# Fitting a minibinder to a TF-B3 domain protein

How does a small protein hold a surface that is greasy in some places and charged in others? This site, on a TF-B3 domain-containing protein from Brassiceae, combines a strand rich in nonpolar side chains with loops bearing acidic, basic and aromatic groups. A binder has to cover nonpolar surface while compensating any polar group that it takes away from water.

The target sequence: MIIGALYPIDIVEPIHPAMIITKQLTNTDYVQNMVLPREQIESVLAVMDGVTDEGLRNGKEVDVYDATEEDEYKVTIKRFNDDTKYVFGKGWSTMKYSLDLEEGQELKLYWHRGYKRFIVLNFQYTLLMI

The starting minibinder, 89 residues long: MKIIIIDEDGNKYEAEVSLSELVEEVKKNGKAELELNLAGHKVIEPIEAEIGEVKDEEKLKKLVMEGIIAAVLAVAAKMKKKTTIIFEN

In silico complex, binder last:
Amino acid sequence: MIIGALYPIDIVEPIHPAMIITKQLTNTDYVQNMVLPREQIESVLAVMDGVTDEGLRNGKEVDVYDATEEDEYKVTIKRFNDDTKYVFGKGWSTMKYSLDLEEGQELKLYWHRGYKRFIVLNFQYTLLMI
Amino acid sequence: MKIIIIDEDGNKYEAEVSLSELVEEVKKNGKAELELNLAGHKVIEPIEAEIGEVKDEEKLKKLVMEGIIAAVLAVAAKMKKKTTIIFEN
Repeated sequence: MIIGALYPIDIVEPIHPAMIITKQLTNTDYVQNMVLPREQIESVLAVMDGVTDEGLRNGKEVDVYDATEEDEYKVTIKRFNDDTKYVFGKGWSTMKYSLDLEEGQELKLYWHRGYKRFIVLNFQYTLLMI
Repeated sequence: MKIIIIDEDGNKYEAEVSLSELVEEVKKNGKAELELNLAGHKVIEPIEAEIGEVKDEEKLKKLVMEGIIAAVLAVAAKMKKKTTIIFEN
């Protein structure tokens, strides 16, 4: 079958799902700290270096890179004590304004193991495998 | 493999990357550095594997493919246009 040659078969997610964080920003995310989807952030944390319970309670600093504007941000990942909720805390306000994010907008990031930072995926693209 | 980017203006850009050569390099050295020149942008993509990944051919191929995709996405981000990206075997 040569369906791929005649029709784009897949609009695909190119990065391993375990490395991706996708969030539709709520009002609370925008005006306060951004809540990270638990399964997504826990999957990413499993492959990060230097993750400790104390570090997450106090705020683990990570880098976020926007290849489009070639800007880098520092944000913290913080976990609430005795809770499984994670947020972007310190640095989130600077990053959301610098990226021109709006309430209701989707923020998409992936963890780059080689550069040990998140990469912003908010530019517009379509991926096809044929 | 062949990589094709078509921007929203209809311009077409192509590059070719050998998945098998990168897989062998990572298998041998535990790491590789992919240099991608595409659409007028140069991107360096580090690909590093853990011991368990090096010993598992399926995981190694997936890791390398994810690295190739990451490099292409970095090019697309720099283009600041809506793009369609095609991976062709």

All structures and binding outcomes here are computed predictions, with no assay behind them. Each variant is compared with the parent sequence, meaning the best design up to that point, and substitutions are always in the binder.

## 1. E45R

Is it true that E45R, in strand 4, would leave binding unaffected? No, predicted binding drops sharply, and the parent sequence stays. The glutamate rests against target H112 and hydrogen-bonds to it, whereas with arginine the binder cannot be placed reliably at all. A longer, positive side chain plausibly suits that histidine poorly, although there are no dependable new contacts to inspect.

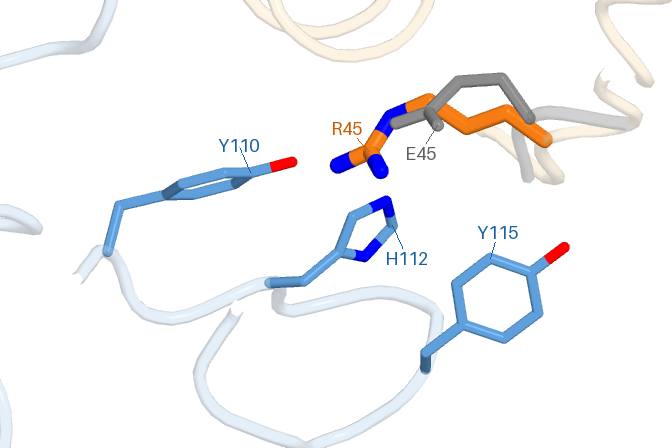
E45R laid onto the parent's pose, with the old side chain gray, the new one orange, and target Y110, H112 and Y115 blue. Throughout, dashed lines are the polar contacts of just the one model drawn; the text goes by what most predictions agree on, which may be fewer bonds.

## 2. A70I

Is there any benefit from A70I, in helix 3? Yes, a predicted benefit, and this variant becomes the parent sequence. Alanine touches target Y110, while isoleucine reaches target I15 as well. Nearby, binder E66 gains contact and a hydrogen bond with Y110, and binder I69 meets I15, although binder I85 loses touch with target Y125. The larger nonpolar side chain probably fills space that alanine leaves empty.

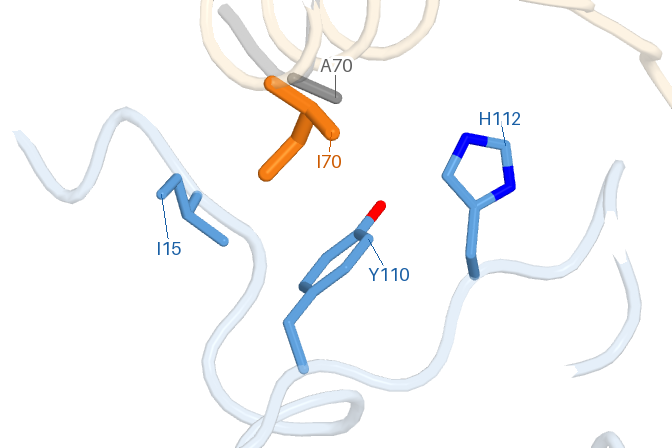
A70I with target I15, Y110 and H112.

## 3. I44K

If the I44K variant were made, would it lose its grip? No, its predicted grip is about the same, and the substitution is set aside. This strand 4 residue hydrogen-bonds to target Y115 through its backbone, which lysine can do just as isoleucine does.

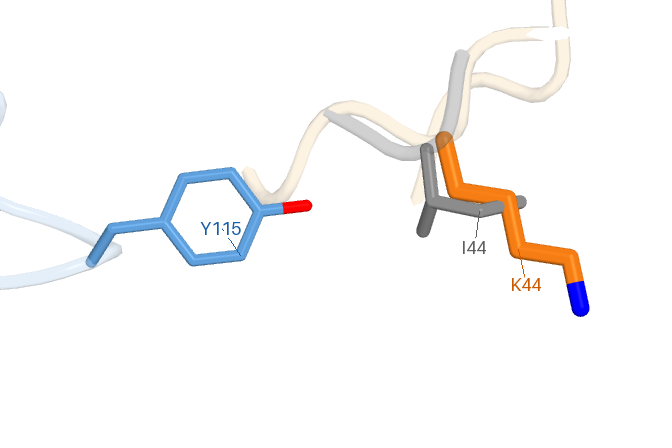
I44K beside target Y115.

## 4. A77R

Is A77R better, worse or the same as the parent sequence? Far worse, by prediction, so alanine stays. From helix 3, alanine nestles against target A67 and F123 and makes a backbone hydrogen bond to T68. Arginine loses A67 but adds a salt bridge to target D66, hydrogen bonds to T68 and the N122 backbone, and contact with V120.

These added contacts do not explain the loss. One possibility is that accommodating a bulky, charged group where a methyl sits costs more than the new bonds repay.

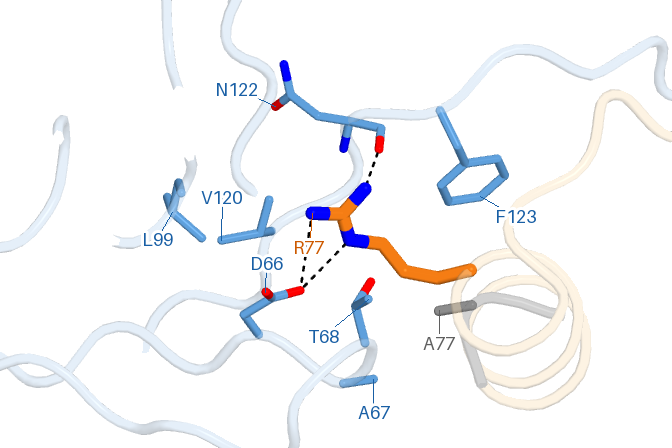
A77R among target D66, A67, T68, V120, N122 and F123.

## 5. I86M

Would I86M, in strand 5, leave binding unaffected? Yes, essentially so in the prediction, and the parent sequence is kept. Methionine lies against target L128 and I130 as isoleucine does, suggesting that either nonpolar shape serves. A salt bridge between binder E50 and target R113 also appears, without evident benefit.

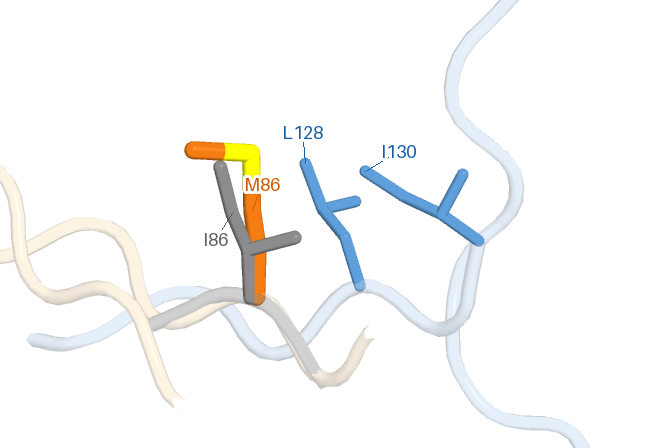
I86M with target L128 and I130.

## 6. K80T

Does K80T bring any binding benefit? None. It is a predicted liability and is dropped. This loop lysine leans on target T68 and forms a salt bridge with target E69, while threonine only grazes T68. The short, neutral side chain seems to lack both the reach and the charge for this acidic loop.

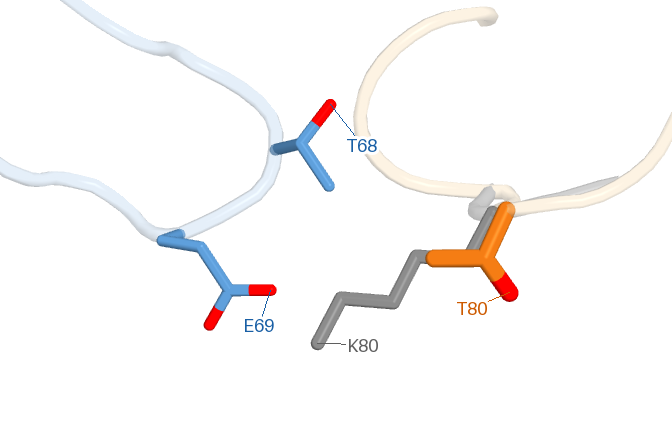
K80T with target T68 and E69.

## 7. K78Q

Would K78Q loosen the binder's hold? No, the modelled hold is about the same, and lysine is retained. The salt bridge from helix 3 to target E70 gives way to faint contacts with target A67, T68 and E70, while binder A77 settles against T68. Apparently this salt bridge contributes little overall, perhaps because water competes well for both charges.

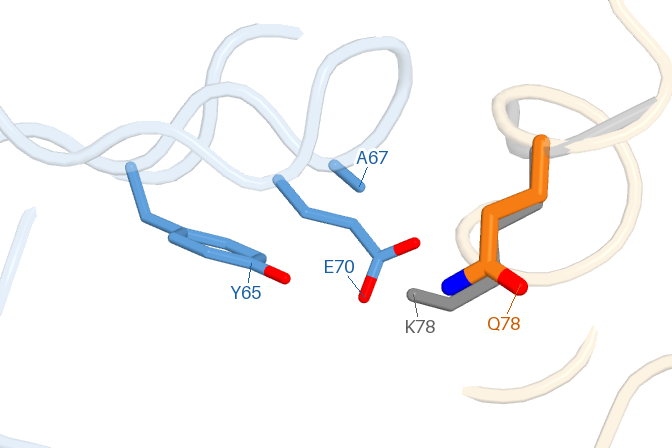
K78Q with target Y65, A67 and E70.

## 8. K42T

Does K42T bind better, worse or the same? About the same, as computed, so the parent sequence stands. Neither lysine nor threonine makes a lasting contact with the target from this part of strand 4, which fits the lack of effect.

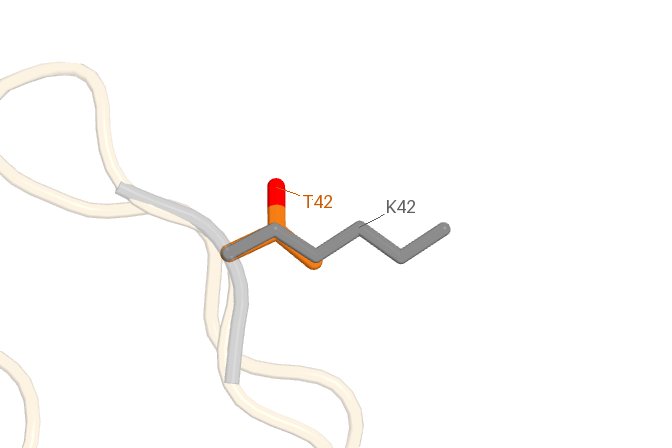
K42T, with no target residue close enough to draw.

## 9. I44F

Is it true that I44F would leave binding as it is? Yes, predicted binding hardly moves, and isoleucine stays. The backbone hydrogen bond to target Y115 persists, and the new ring finds no partner. Elsewhere, binder L73 gains target L121 while binder I70 loses target I15. Position 44 again appears to work through its backbone.

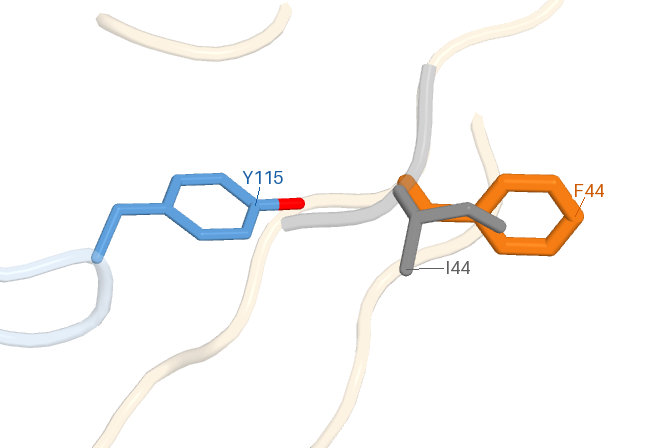
I44F beside target Y115.

## 10. E45D

Is anything gained from E45D? Yes, predicted binding improves, and the parent sequence now carries A70I/E45D. Aspartate keeps both the hydrogen bond and the close contact with target H112, and binder E48 comes to rest against target G114. With the same charge on a side chain one carbon shorter, strand 4 may sit closer to the target loop, or give up less flexibility on binding.

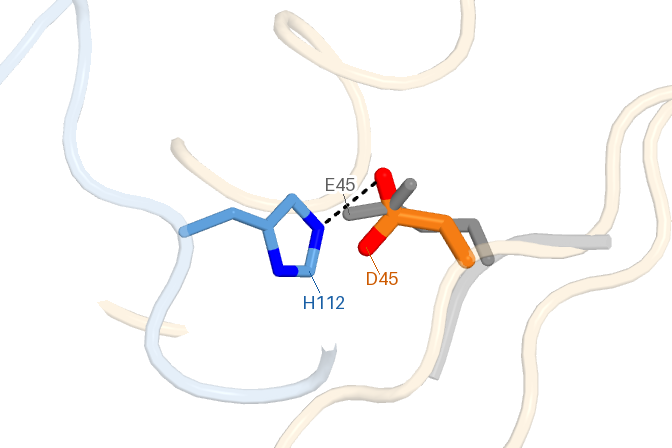
E45D beside target H112.

## 11. E53W

If E53W were made, would the binder lose grip? Yes, its grip is predicted to loosen, so glutamate stays. From helix 2, E53 forms a salt bridge with target R113. Tryptophan still lies against that arginine, but contact with an aromatic ring appears to be a poor replacement for an opposite charge here.

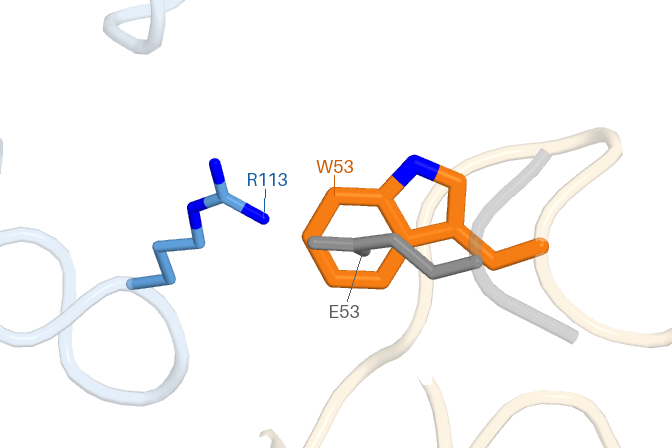
E53W beside target R113.

## 12. I44K with aspartate at 45

Is I44K better, worse or the same on the present parent sequence? The same again, near enough, in the prediction, and it is not adopted. The backbone bond to target Y115 survives. Binder A77 gains contact with target T68 and binder E48 loses target G114, with no clear net effect.

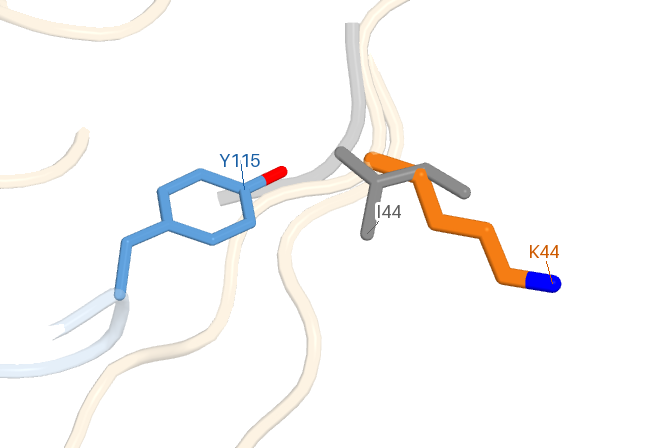
I44K in the A70I/E45D design, beside target Y115.

## 13. I69S

Would binding be unaffected by I69S, in helix 3? Yes, computed binding is essentially unchanged, and the parent sequence is kept. Isoleucine touches target P14 and I15, while serine keeps only P14, and binder A77 gains target T68. Losing this nonpolar bulk may be tolerable because binder I70 also covers I15.

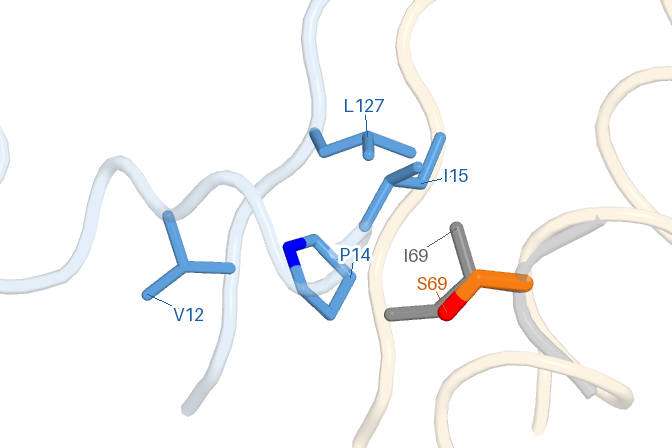
I69S with target V12, P14, I15 and L127.

## 14. K81W

Does K81W offer any benefit? None. Predicted binding is worse, and the substitution is discarded. Lysine and tryptophan alike merely brush target Q124 from this loop, so the contacts leave the result unexplained. An effect on the binder's own loop shape is conceivable.

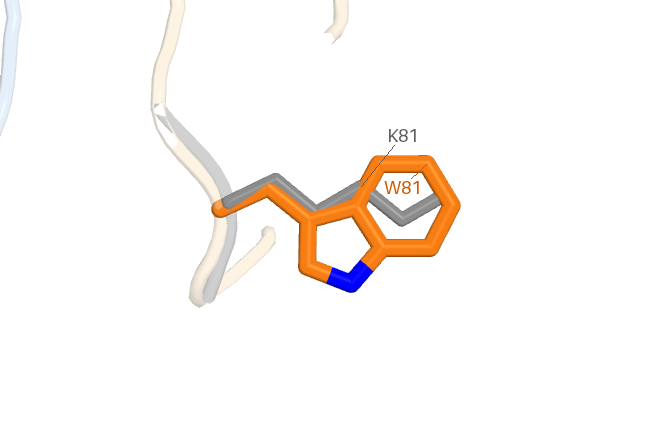
K81W, with no target residue near enough to be shown.

## 15. E53Q

Would the E53Q variant lose some of its hold? Yes, its modelled hold weakens, and glutamate is kept. Glutamine is nearly the same size but uncharged, and the salt bridge to target R113 fades to a glancing contact. Taken with E53W, this points to negative charge as the useful property at position 53.

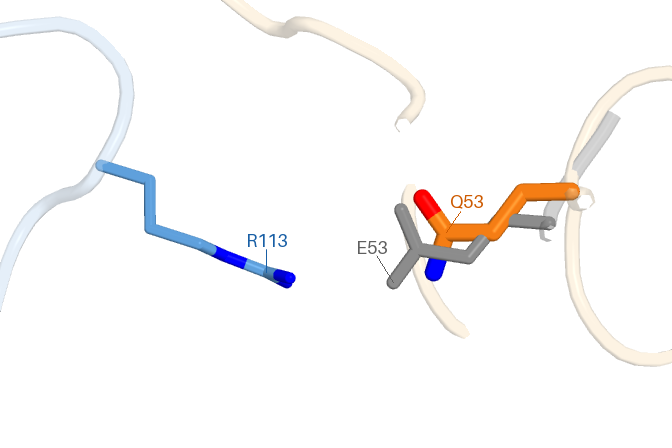
E53Q beside target R113.

## 16. K78M

Is K78M better, worse or the same as the parent sequence? It is predicted to be about the same, and lysine remains. Methionine gives up the salt bridge to target E70 and only skims target Y65, A67 and T68. Binder A77 gains target T68, while binder D45 fits less closely against target H112. As with glutamine, the charge at 78 looks dispensable.

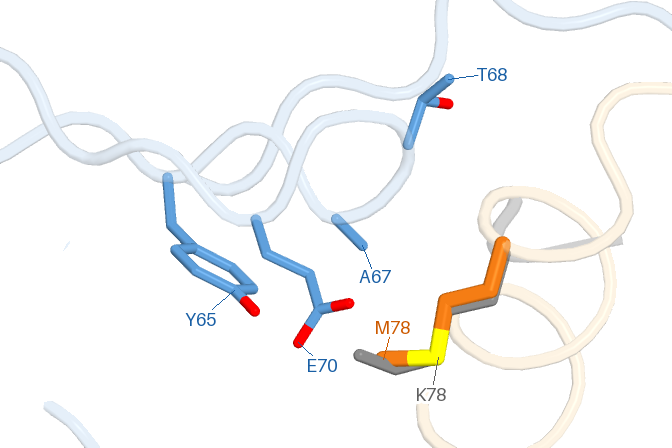
K78M with target Y65, A67, T68 and E70.

## 17. E48R

Is it true that E48R, a charge reversal in strand 4, would leave binding unaffected? Yes, the prediction barely changes, and the parent sequence stays. Glutamate rests on target G114, whereas arginine makes only slight contact with R113 and G114, and binder D45 loses its close fit against target H112. The glutamate has no salt bridge to lose, which may explain the tolerance.

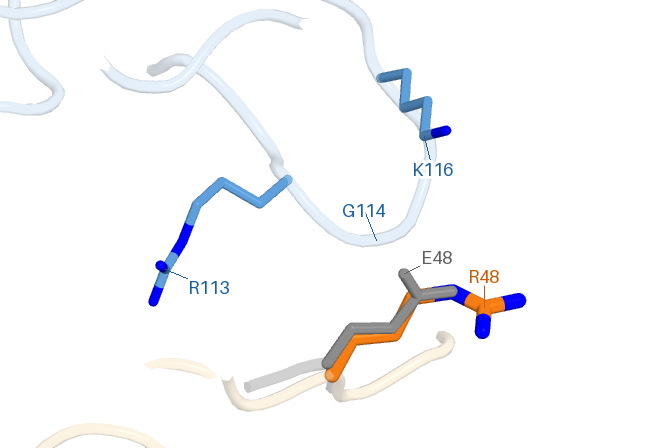
E48R with target R113, G114 and K116.

## 18. P46T

Is there any benefit from P46T, also in strand 4? None. It is a large predicted liability, and proline stays. The proline ring fits against target H112, G114 and Y115. Threonine scarcely reaches H112 and G114 and loses Y115, and binder E48 parts from G114 too. Proline probably supplies both a compact nonpolar surface and a backbone shape that matches this loop.

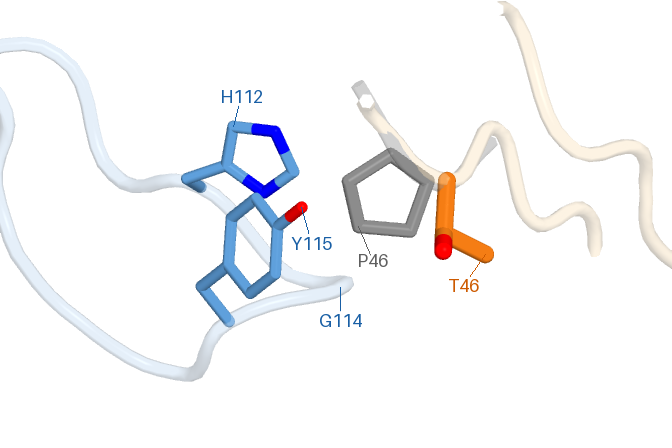
P46T with target H112, G114 and Y115.

## 19. F87I

If F87I were made, would the grip loosen? No, it is expected to stay about the same, and the substitution is not carried forward. Isoleucine preserves the backbone hydrogen bonds from strand 5 to target L128 and I130, still touches M129 and adds L127. Binder I69 and I85 also gain target M129 and Y125, respectively. An aromatic ring seems unnecessary when strand pairing and nonpolar contact remain.

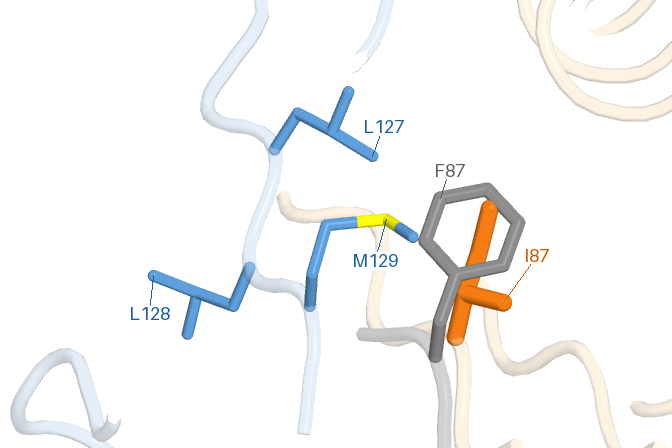
F87I with target L127, L128 and M129.

## What does this target want from a binder?

The best design overall is A70I/E45D, which is predicted to bind far better than the starting minibinder.

Its sequence: MKIIIIDEDGNKYEAEVSLSELVEEVKKNGKAELELNLAGHKVIDPIEAEIGEVKDEEKLKKLVMEGIIIAVLAVAAKMKKKTTIIFEN

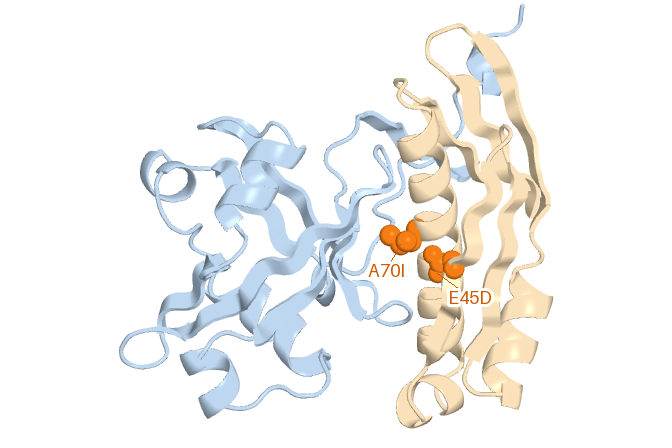
The whole final complex, with the target pale blue, the binder pale orange, and binder D45 and I70 as orange spheres.

In the modelled complex, binder T83, I85, F87 and N89 pair backbone to backbone with the target strand from Q124 to I130, and the nonpolar replacements tried at binder 86 and 87 are tolerated. Helix 3 covers the neighbouring nonpolar surface, with binder L73 against target F123 and Y125. Along this helix, the predictions favor isoleucine over alanine at 70, facing target I15 and Y110, and a small alanine over arginine at 77.

At the target's loops, they favor a short acid at binder 45 for H112, proline at 46 against H112, G114 and Y115, a negative charge at 53 for R113, and lysine at 80 for E69. Binder positions 42, 44, 48, 69 and 78 accept the substitutions tried with little predicted change.

The predictions argue most strongly against arginine at 45 or 77 and threonine at 46. They also disfavor removing the charge at 53, shortening lysine 80 to threonine, and placing tryptophan at 81.